Engineer: What surface does the binder cover? The target is a bacterial T/G mismatch-specific endonuclease, with this sequence: MDRMTAESRSRVMARVKNKNTAPEILLRKTLYAAGVRGWRCHKRDLPGTPDIVFTRWKLAIFVDGAFWHGHPSHYRPGQSGTFWDRKIEKNRRRDDEVNRLLSRLGYTVIRVWDFEIEKDPAAVARRISERLRELKGTVSE

The starting design is a 67-residue minibinder: MTLEELAKKYVKKEDKVFEFMSEVYDYAENIIKKKKGLSNEEAEKIRAAAMKLAMKLYEKYLKEKKQ

Co-folded model of the target and the binder:
Amino acid sequence: MDRMTAESRSRVMARVKNKNTAPEILLRKTLYAAGVRGWRCHKRDLPGTPDIVFTRWKLAIFVDGAFWHGHPSHYRPGQSGTFWDRKIEKNRRRDDEVNRLLSRLGYTVIRVWDFEIEKDPAAVARRISERLRELKGTVSE
Amino acid sequence: MTLEELAKKYVKKEDKVFEFMSEVYDYAENIIKKKKGLSNEEAEKIRAAAMKLAMKLYEKYLKEKKQ
Repeated sequence: MDRMTAESRSRVMARVKNKNTAPEILLRKTLYAAGVRGWRCHKRDLPGTPDIVFTRWKLAIFVDGAFWHGHPSHYRPGQSGTFWDRKIEKNRRRDDEVNRLLSRLGYTVIRVWDFEIEKDPAAVARRISERLRELKGTVSE
Repeated sequence: MTLEELAKKYVKKEDKVFEFMSEVYDYAENIIKKKKGLSNEEAEKIRAAAMKLAMKLYEKYLKEKKQ
């Protein structure tokens, strides 16, 4: 704790609040560099408070931490004990409920793992751009 | 702080599990930074291993606290 810089402390607090994490910032920068515009961040009046929202096109994007949301590369049932199995299972069920609620509101949901963004942010941005193009084609009629 | 010390600290603060995970992440990042030259895949393996060990220690001390 004693050597934590202001920048390092800010990143820790971002993970604690589940907002503006390093992968989120990288994704937003990558989208901006690719010419994508028109999103809102952390829209609180939507289920689950999506990290990036295109409200006109009803596209919601979540950046999921691999551990907290139970990606197999970080978590398998039984690997770390029943306390953690229950915590992660609860988060997965909450994710499913959030997806259902957003779908009822007409939203398309993309969930992206934090490590996917770190590995290839351009690929993630292309995936989002492709979906936006599809959604714009539907609405423009 | 070691992962054991973090686990012992946070079993006393069960409402602070997310903070525990954040500190474990920072522990892993310090290791990754010191090693230099790691690929993204190698770095992610270190993060996953640190988290897995920290979670096991947490549950161990949680059980000891209850008994």

Analyst: Its second and third helices cover the target's aromatic Phe67, Trp68, Phe83 and Trp84, reaching Arg15 and Val16 on one side and His74 on the other. Every structure and binding outcome here is computed, not measured. Each variant mutates the baseline, the best binder so far.

Engineer: How is the F18D and A43R variant predicted to fare against the starting design?

Analyst: Far better, and it becomes the baseline. In helix 2, binder Phe18 lies against target Val16 and Trp68, whereas Asp18 forms a salt bridge with target Lys87. In helix 3, binder Ala43 has no steady contact, but Arg43 pairs with target Glu118, as does binder Arg47 in the shifted pose. Complementary charges probably help, though neither mutation can take sole credit.

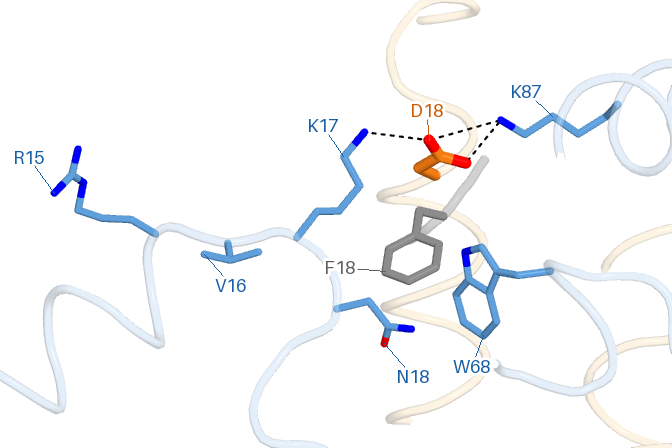
F18D near target Val16, Trp68 and Lys87, with the old side chain gray, the new one orange and target residues blue. Here and below, any dashes link polar atoms that lie close in one sampled model; only those that persist from model to model count as bonds in the text.

Engineer: So if I introduce Y25P and N40T, does predicted binding go down?

Analyst: Yes, it drops sharply, with no reliable placement of the binder. Binder Tyr25 only grazes target Thr21, Pro23 and Trp68, while binder Asn40 hydrogen-bonds to the backbone of target Glu118. Proline may disrupt helix 2, but losing that bond could also matter.

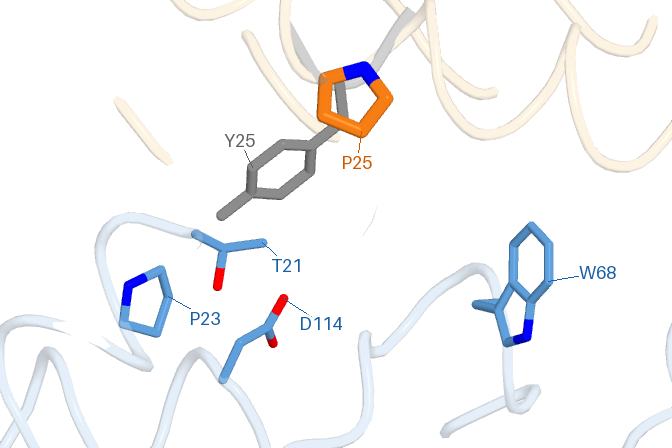
Y25P near target Thr21, Pro23 and Trp68.

Engineer: Does the M21Y and A48E variant outperform the baseline?

Analyst: No, it is predicted to underperform. Binder Met21 nestles among target Phe67, Trp68 and Trp84, while Tyr21 keeps only Trp68. Binder Glu48 touches target Phe67 as alanine does. A rigid ring may fit less well than flexible methionine, or a charge may be unwelcome beside Phe67.

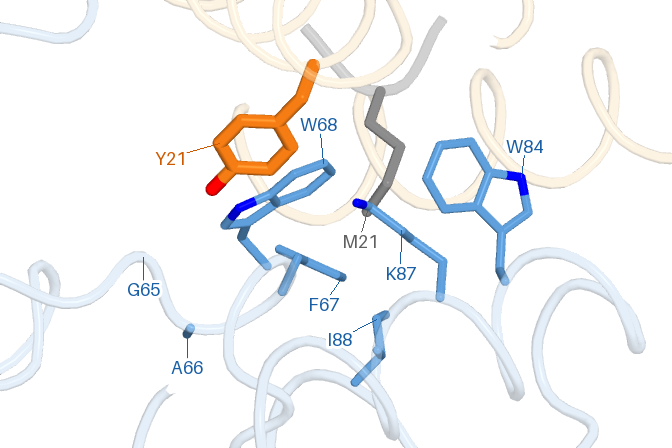
M21Y among target Phe67, Trp68 and Trp84.

Engineer: Pick the word for predicted binding with V17P and M21S: stronger or weaker?

Analyst: Much weaker, and the complex cannot be modelled with confidence. Binder Val17 rests against target Phe83, Trp84 and Lys87, with binder Met21 one turn along helix 2. Proline could distort the helix, and serine likely leaves the aromatic patch poorly covered.

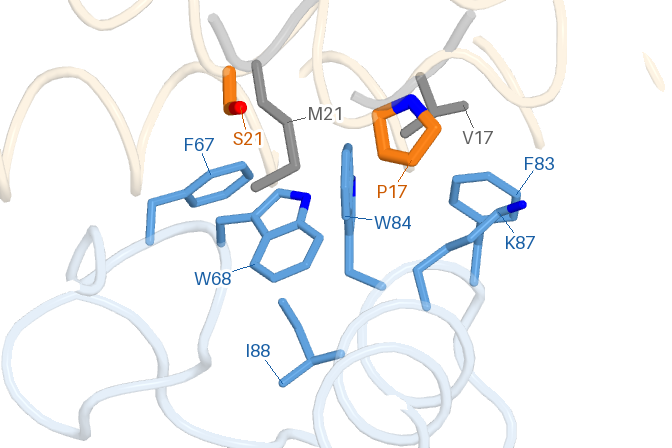
V17P and M21S beside target Phe67, Trp68, Phe83 and Trp84.

Engineer: Would the binder lose grip with E44L and K56A?

Analyst: No, its predicted grip stays about the same, and the baseline stands. Binder Leu44 keeps glutamate's contact with target Phe115. It gives up a hydrogen bond to target His74 but removes a negative charge near target Asp114 and Glu118, so the effects may cancel. Binder Lys56 only brushes target Gln79 and Ser80, leaving little for alanine to lose.

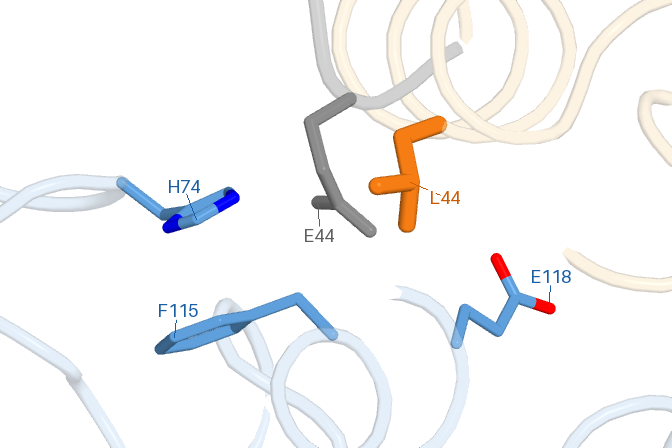
E44L near target His74, Phe115 and Glu118.

Engineer: Does E59M strengthen or weaken the modelled complex?

Analyst: It weakens it greatly, leaving no dependable pose. Binder Glu59, in helix 3, touches target Gly81 and hydrogen-bonds to the backbone of target Thr82 and Phe83, where a target helix begins. Methionine cannot offer comparable bonds, which probably explains the loss.

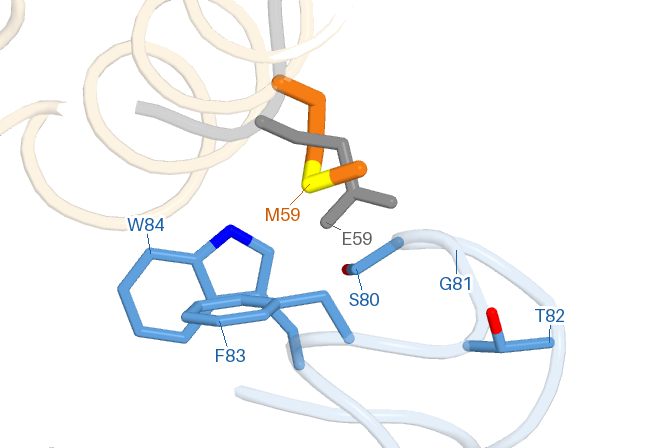
E59M beside target Gly81, Thr82 and Phe83.

Engineer: How does the E44N and L62W variant fare?

Analyst: Far worse, by the prediction. Binder Asn44 loses the bond to target His74 and scarcely reaches target Phe115. Binder Trp62 meets target Phe83 just as leucine does, so its bulk brings no new partner. The contacts don't fully explain so large a drop.

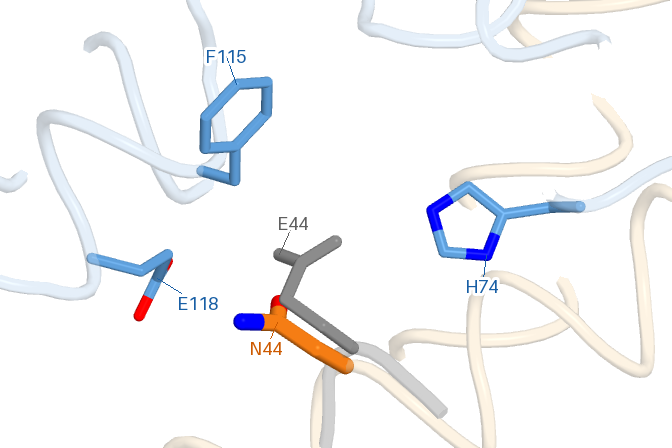
E44N near target His74, Phe115 and Glu118.

Engineer: If I introduce Y25D and E44K, does binding go down?

Analyst: Yes, it is expected to drop. Binder Asp25 turns tyrosine's glancing contact with target Trp68 into a hydrogen bond, but binder Lys44 only skims target His74 and Phe115. Lysine might seem suited to the acidic surroundings, yet it forms no salt bridge. Either mutation could be responsible.

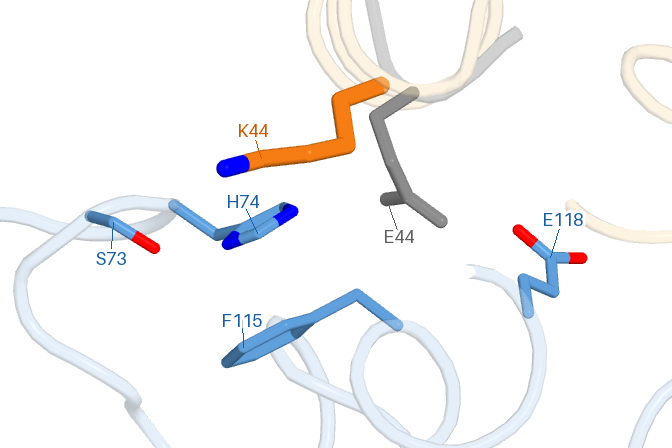
E44K near target His74, Phe115 and Glu118.

Engineer: Does M51S outperform the baseline?

Analyst: Yes, by a wide predicted margin, and it is carried forward. Binder Met51, in helix 3, lies against target Phe67 and Trp68. Ser51 keeps Phe67 and hydrogen-bonds to target His74. Binder Val24 now reaches Phe67, binder Lys52 reaches His74, and binder Glu44 no longer sits close to target Glu118. The small polar side chain apparently lets the helices settle better.

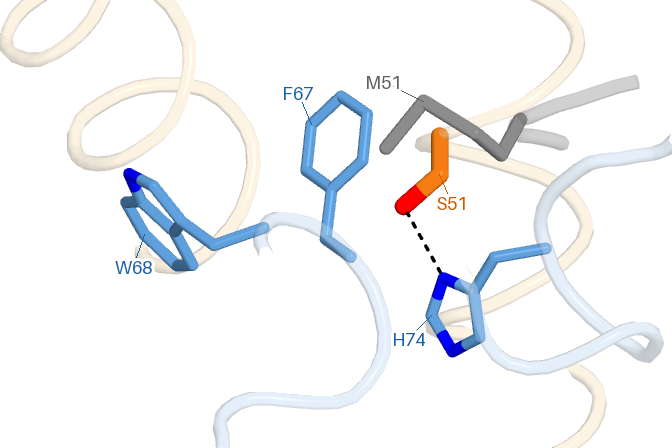
M51S beside target Phe67, Trp68 and His74.

Engineer: Is predicted binding stronger or weaker with E59Q?

Analyst: Much weaker, with no trustworthy pose. Binder Glu59 contacts target Ser80 and Gly81 and bonds to the backbone of target Thr82 and Phe83. Glutamine has a similar shape and can also accept hydrogen bonds, but lacks the charge that suits the start of a helix. That may matter in this baseline.

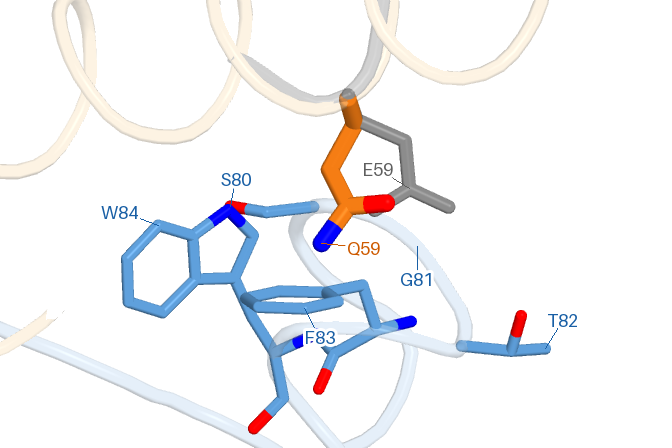
E59Q laid onto the earlier design's pose, near target Ser80, Gly81, Thr82 and Phe83.

Engineer: Would K16L together with E59Q loosen the grip?

Analyst: Yes, the predicted grip loosens greatly, and placement is again uncertain. Binder Lys16 sits in a loop without steady target contact. Since E59Q alone does similar damage, all we learn is that leucine there doesn't rescue it.

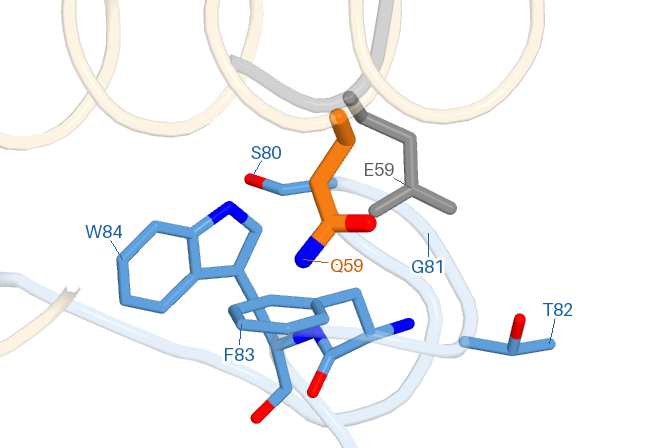
E59Q overlaid on the earlier design's pose, beside target Gly81, Thr82 and Phe83.

Engineer: Do F20Y and Y25Q strengthen or weaken the complex?

Analyst: They weaken it greatly in the prediction. Binder Tyr20 keeps phenylalanine's contact with target Trp84, and binder Gln25 adds a hydrogen bond to target Arg15, which Tyr25 simply leans on. However, binder Val24 and Ser51 lose target Phe67, and binder Met55 loses target Tyr75. That looser fit may outweigh the new bond.

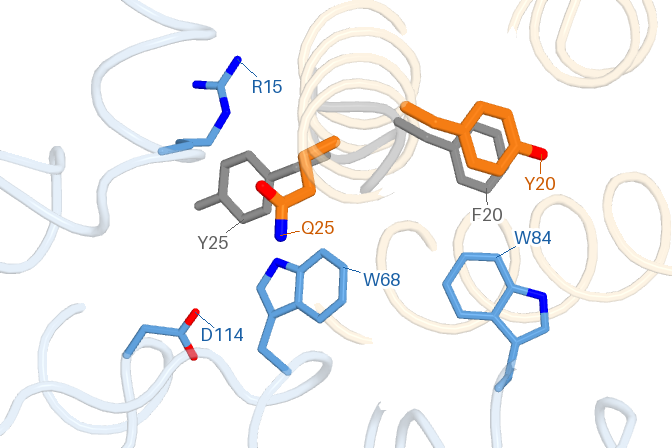
F20Y and Y25Q near target Trp84, Arg15 and Trp68.

Engineer: How does the Y58F and E59Q variant fare?

Analyst: It is predicted to fare better, and both mutations join the baseline. Binder Phe58 contacts target Phe83 and Trp84 as tyrosine does, and binder Gln59 keeps glutamate's backbone bonds to target Thr82 and Phe83. Given the result for E59Q alone, Y58F makes the difference here, and the charge at 59 is not essential. Removing a hydroxyl may suit these aromatic neighbours, but the unchanged contacts don't explain the reversal.

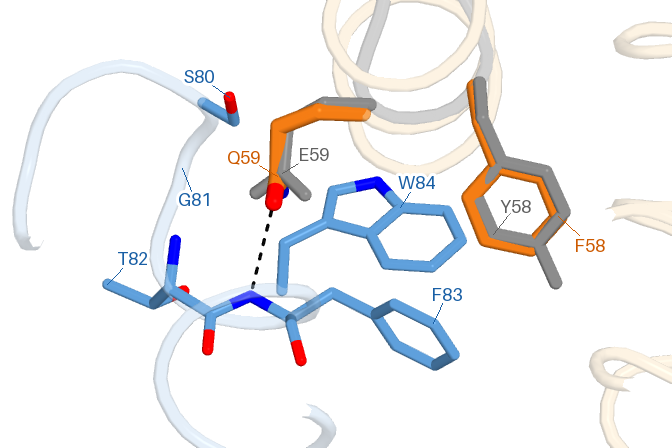
Y58F and E59Q beside target Thr82, Phe83 and Trp84.

Engineer: So if I introduce D18R and Y25F, does binding go down?

Analyst: Yes, predicted binding falls steeply, and no convincing pose emerges. Binder Asp18 now hydrogen-bonds to target Trp68 as well as pairing with target Lys87, which arginine would probably repel. Binder Tyr25 also loses its hydroxyl beside target Arg15, so charge reversal may not be the whole cause.

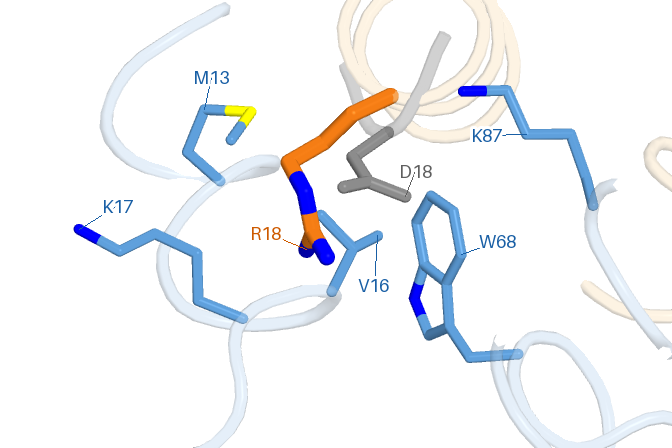
D18R near target Val16, Trp68 and Lys87.

Engineer: Does the E44L and Q59S variant outperform the baseline?

Analyst: No, it underperforms in the prediction. Binder Leu44 again keeps target Phe115 and loses target His74. Binder Ser59 bonds to target Trp84 and the backbone of target Ser80, instead of Thr82 and Phe83. Binder Asp18 also loses its bond to target Trp68, and binder Ser22 leaves target Val12. E44L is tolerated alongside K56A in an earlier baseline, so serine's short reach is the likelier, though unproven, cause.

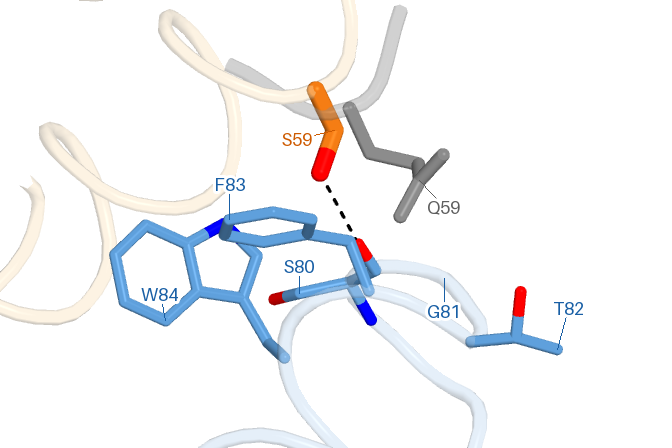
Q59S near target Ser80, Thr82, Phe83 and Trp84.

Engineer: Stronger or weaker with E23D and Y25N?

Analyst: Far weaker, as computed, with the binder's position unresolved. Binder Glu23 lies against target Val12, and binder Tyr25 against target Arg15. Both replacements are shorter and tend to favor helices less, so they may cost contact and stability in helix 2.

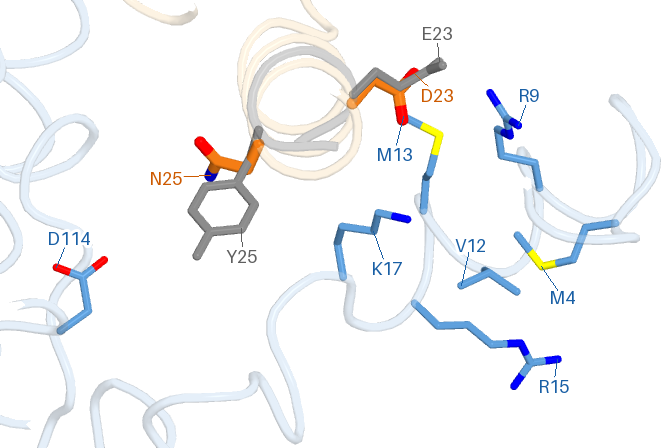
E23D and Y25N near target Val12, Met13 and Arg15.

Engineer: Would the F20I variant lose grip on the target?

Analyst: Yes, its predicted grip loosens drastically, and it has no reliable pose. Binder Phe20, in helix 2, rests against target Trp84. Isoleucine is also hydrophobic, so this single mutation suggests the flat ring matters, either for that contact or for the binder's own fold.

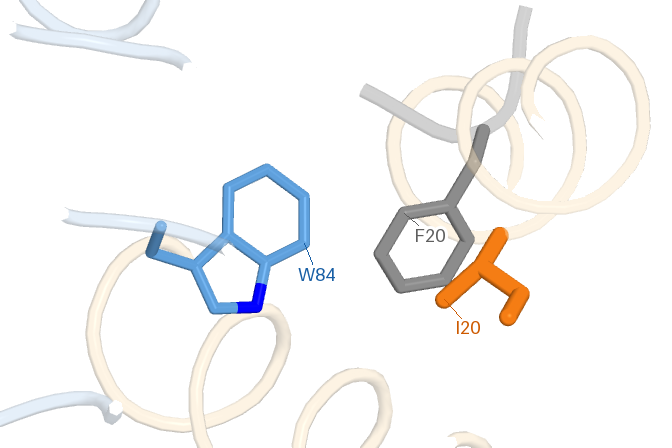
F20I laid onto the earlier design's pose, beside target Trp84.

Engineer: Do S22F and N40P strengthen or weaken the complex?

Analyst: They are predicted to weaken it, and the pose shifts. Binder Ser22 hydrogen-bonds to target Arg15 and the backbone of target Val12, whereas Phe22 meets target Arg28, Lys29 and Tyr32. Binder Glu19, Glu23 and Tyr25 lose target Val16, Val12 and Arg15, respectively, and binder Pro40 lacks asparagine's contact with target Lys119. The ring may be too large for serine's site, though proline could contribute.

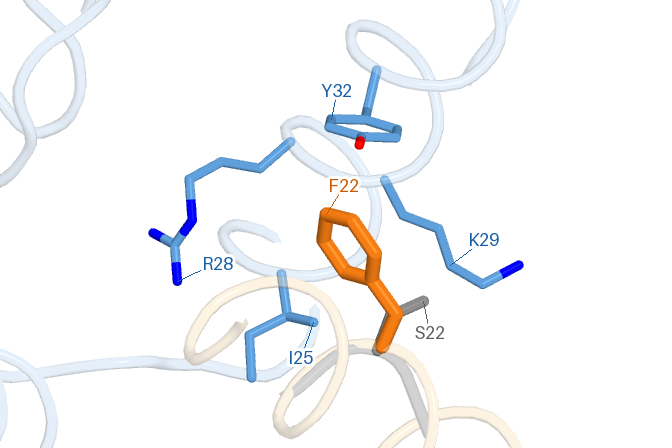
S22F near target Arg28, Lys29 and Tyr32, with the old binder laid onto the new pose.

Engineer: Which design comes out best overall?

Analyst: The one carrying F18D, A43R, M51S, Y58F and E59Q, with a confidently modelled interface and predicted binding far better than the start: MTLEELAKKYVKKEDKVDEFMSEVYDYAENIIKKKKGLSNEEREKIRAAASKLAMKLFQKYLKEKKQ

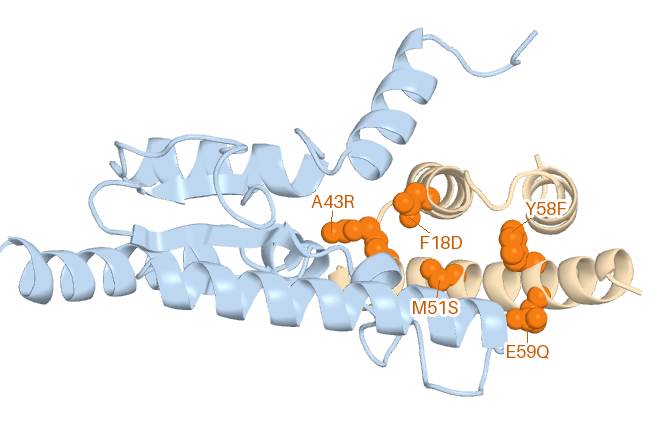
The final complex, with the target pale blue, the binder pale orange and side chains that differ from the start as orange spheres.

Engineer: What does this target want from a binder?

Analyst: The predictions favor hydrophobic cover for target Phe67, Trp68, Phe83 and Trp84, supplied by binder Val17, Phe20, Met21, Val24, Met55, Phe58 and Leu62. Around that core they favor an acid at binder position 18 for target Lys87, arginines at 43 and 47 for target Glu118, and small hydrogen-bonding serines at 22 and 51 for target Arg15 and His74. Binder position 59 needs a long polar side chain reaching the backbone of target Thr82 and Phe83, with glutamine succeeding only alongside Phe58.

They disfavor isoleucine at binder position 20 and methionine at 59. With less certainty, because these mutations come in pairs, they also argue against helix prolines, a positive charge at 18, extra bulk at 21, 22 or 62, and replacing binder Tyr25.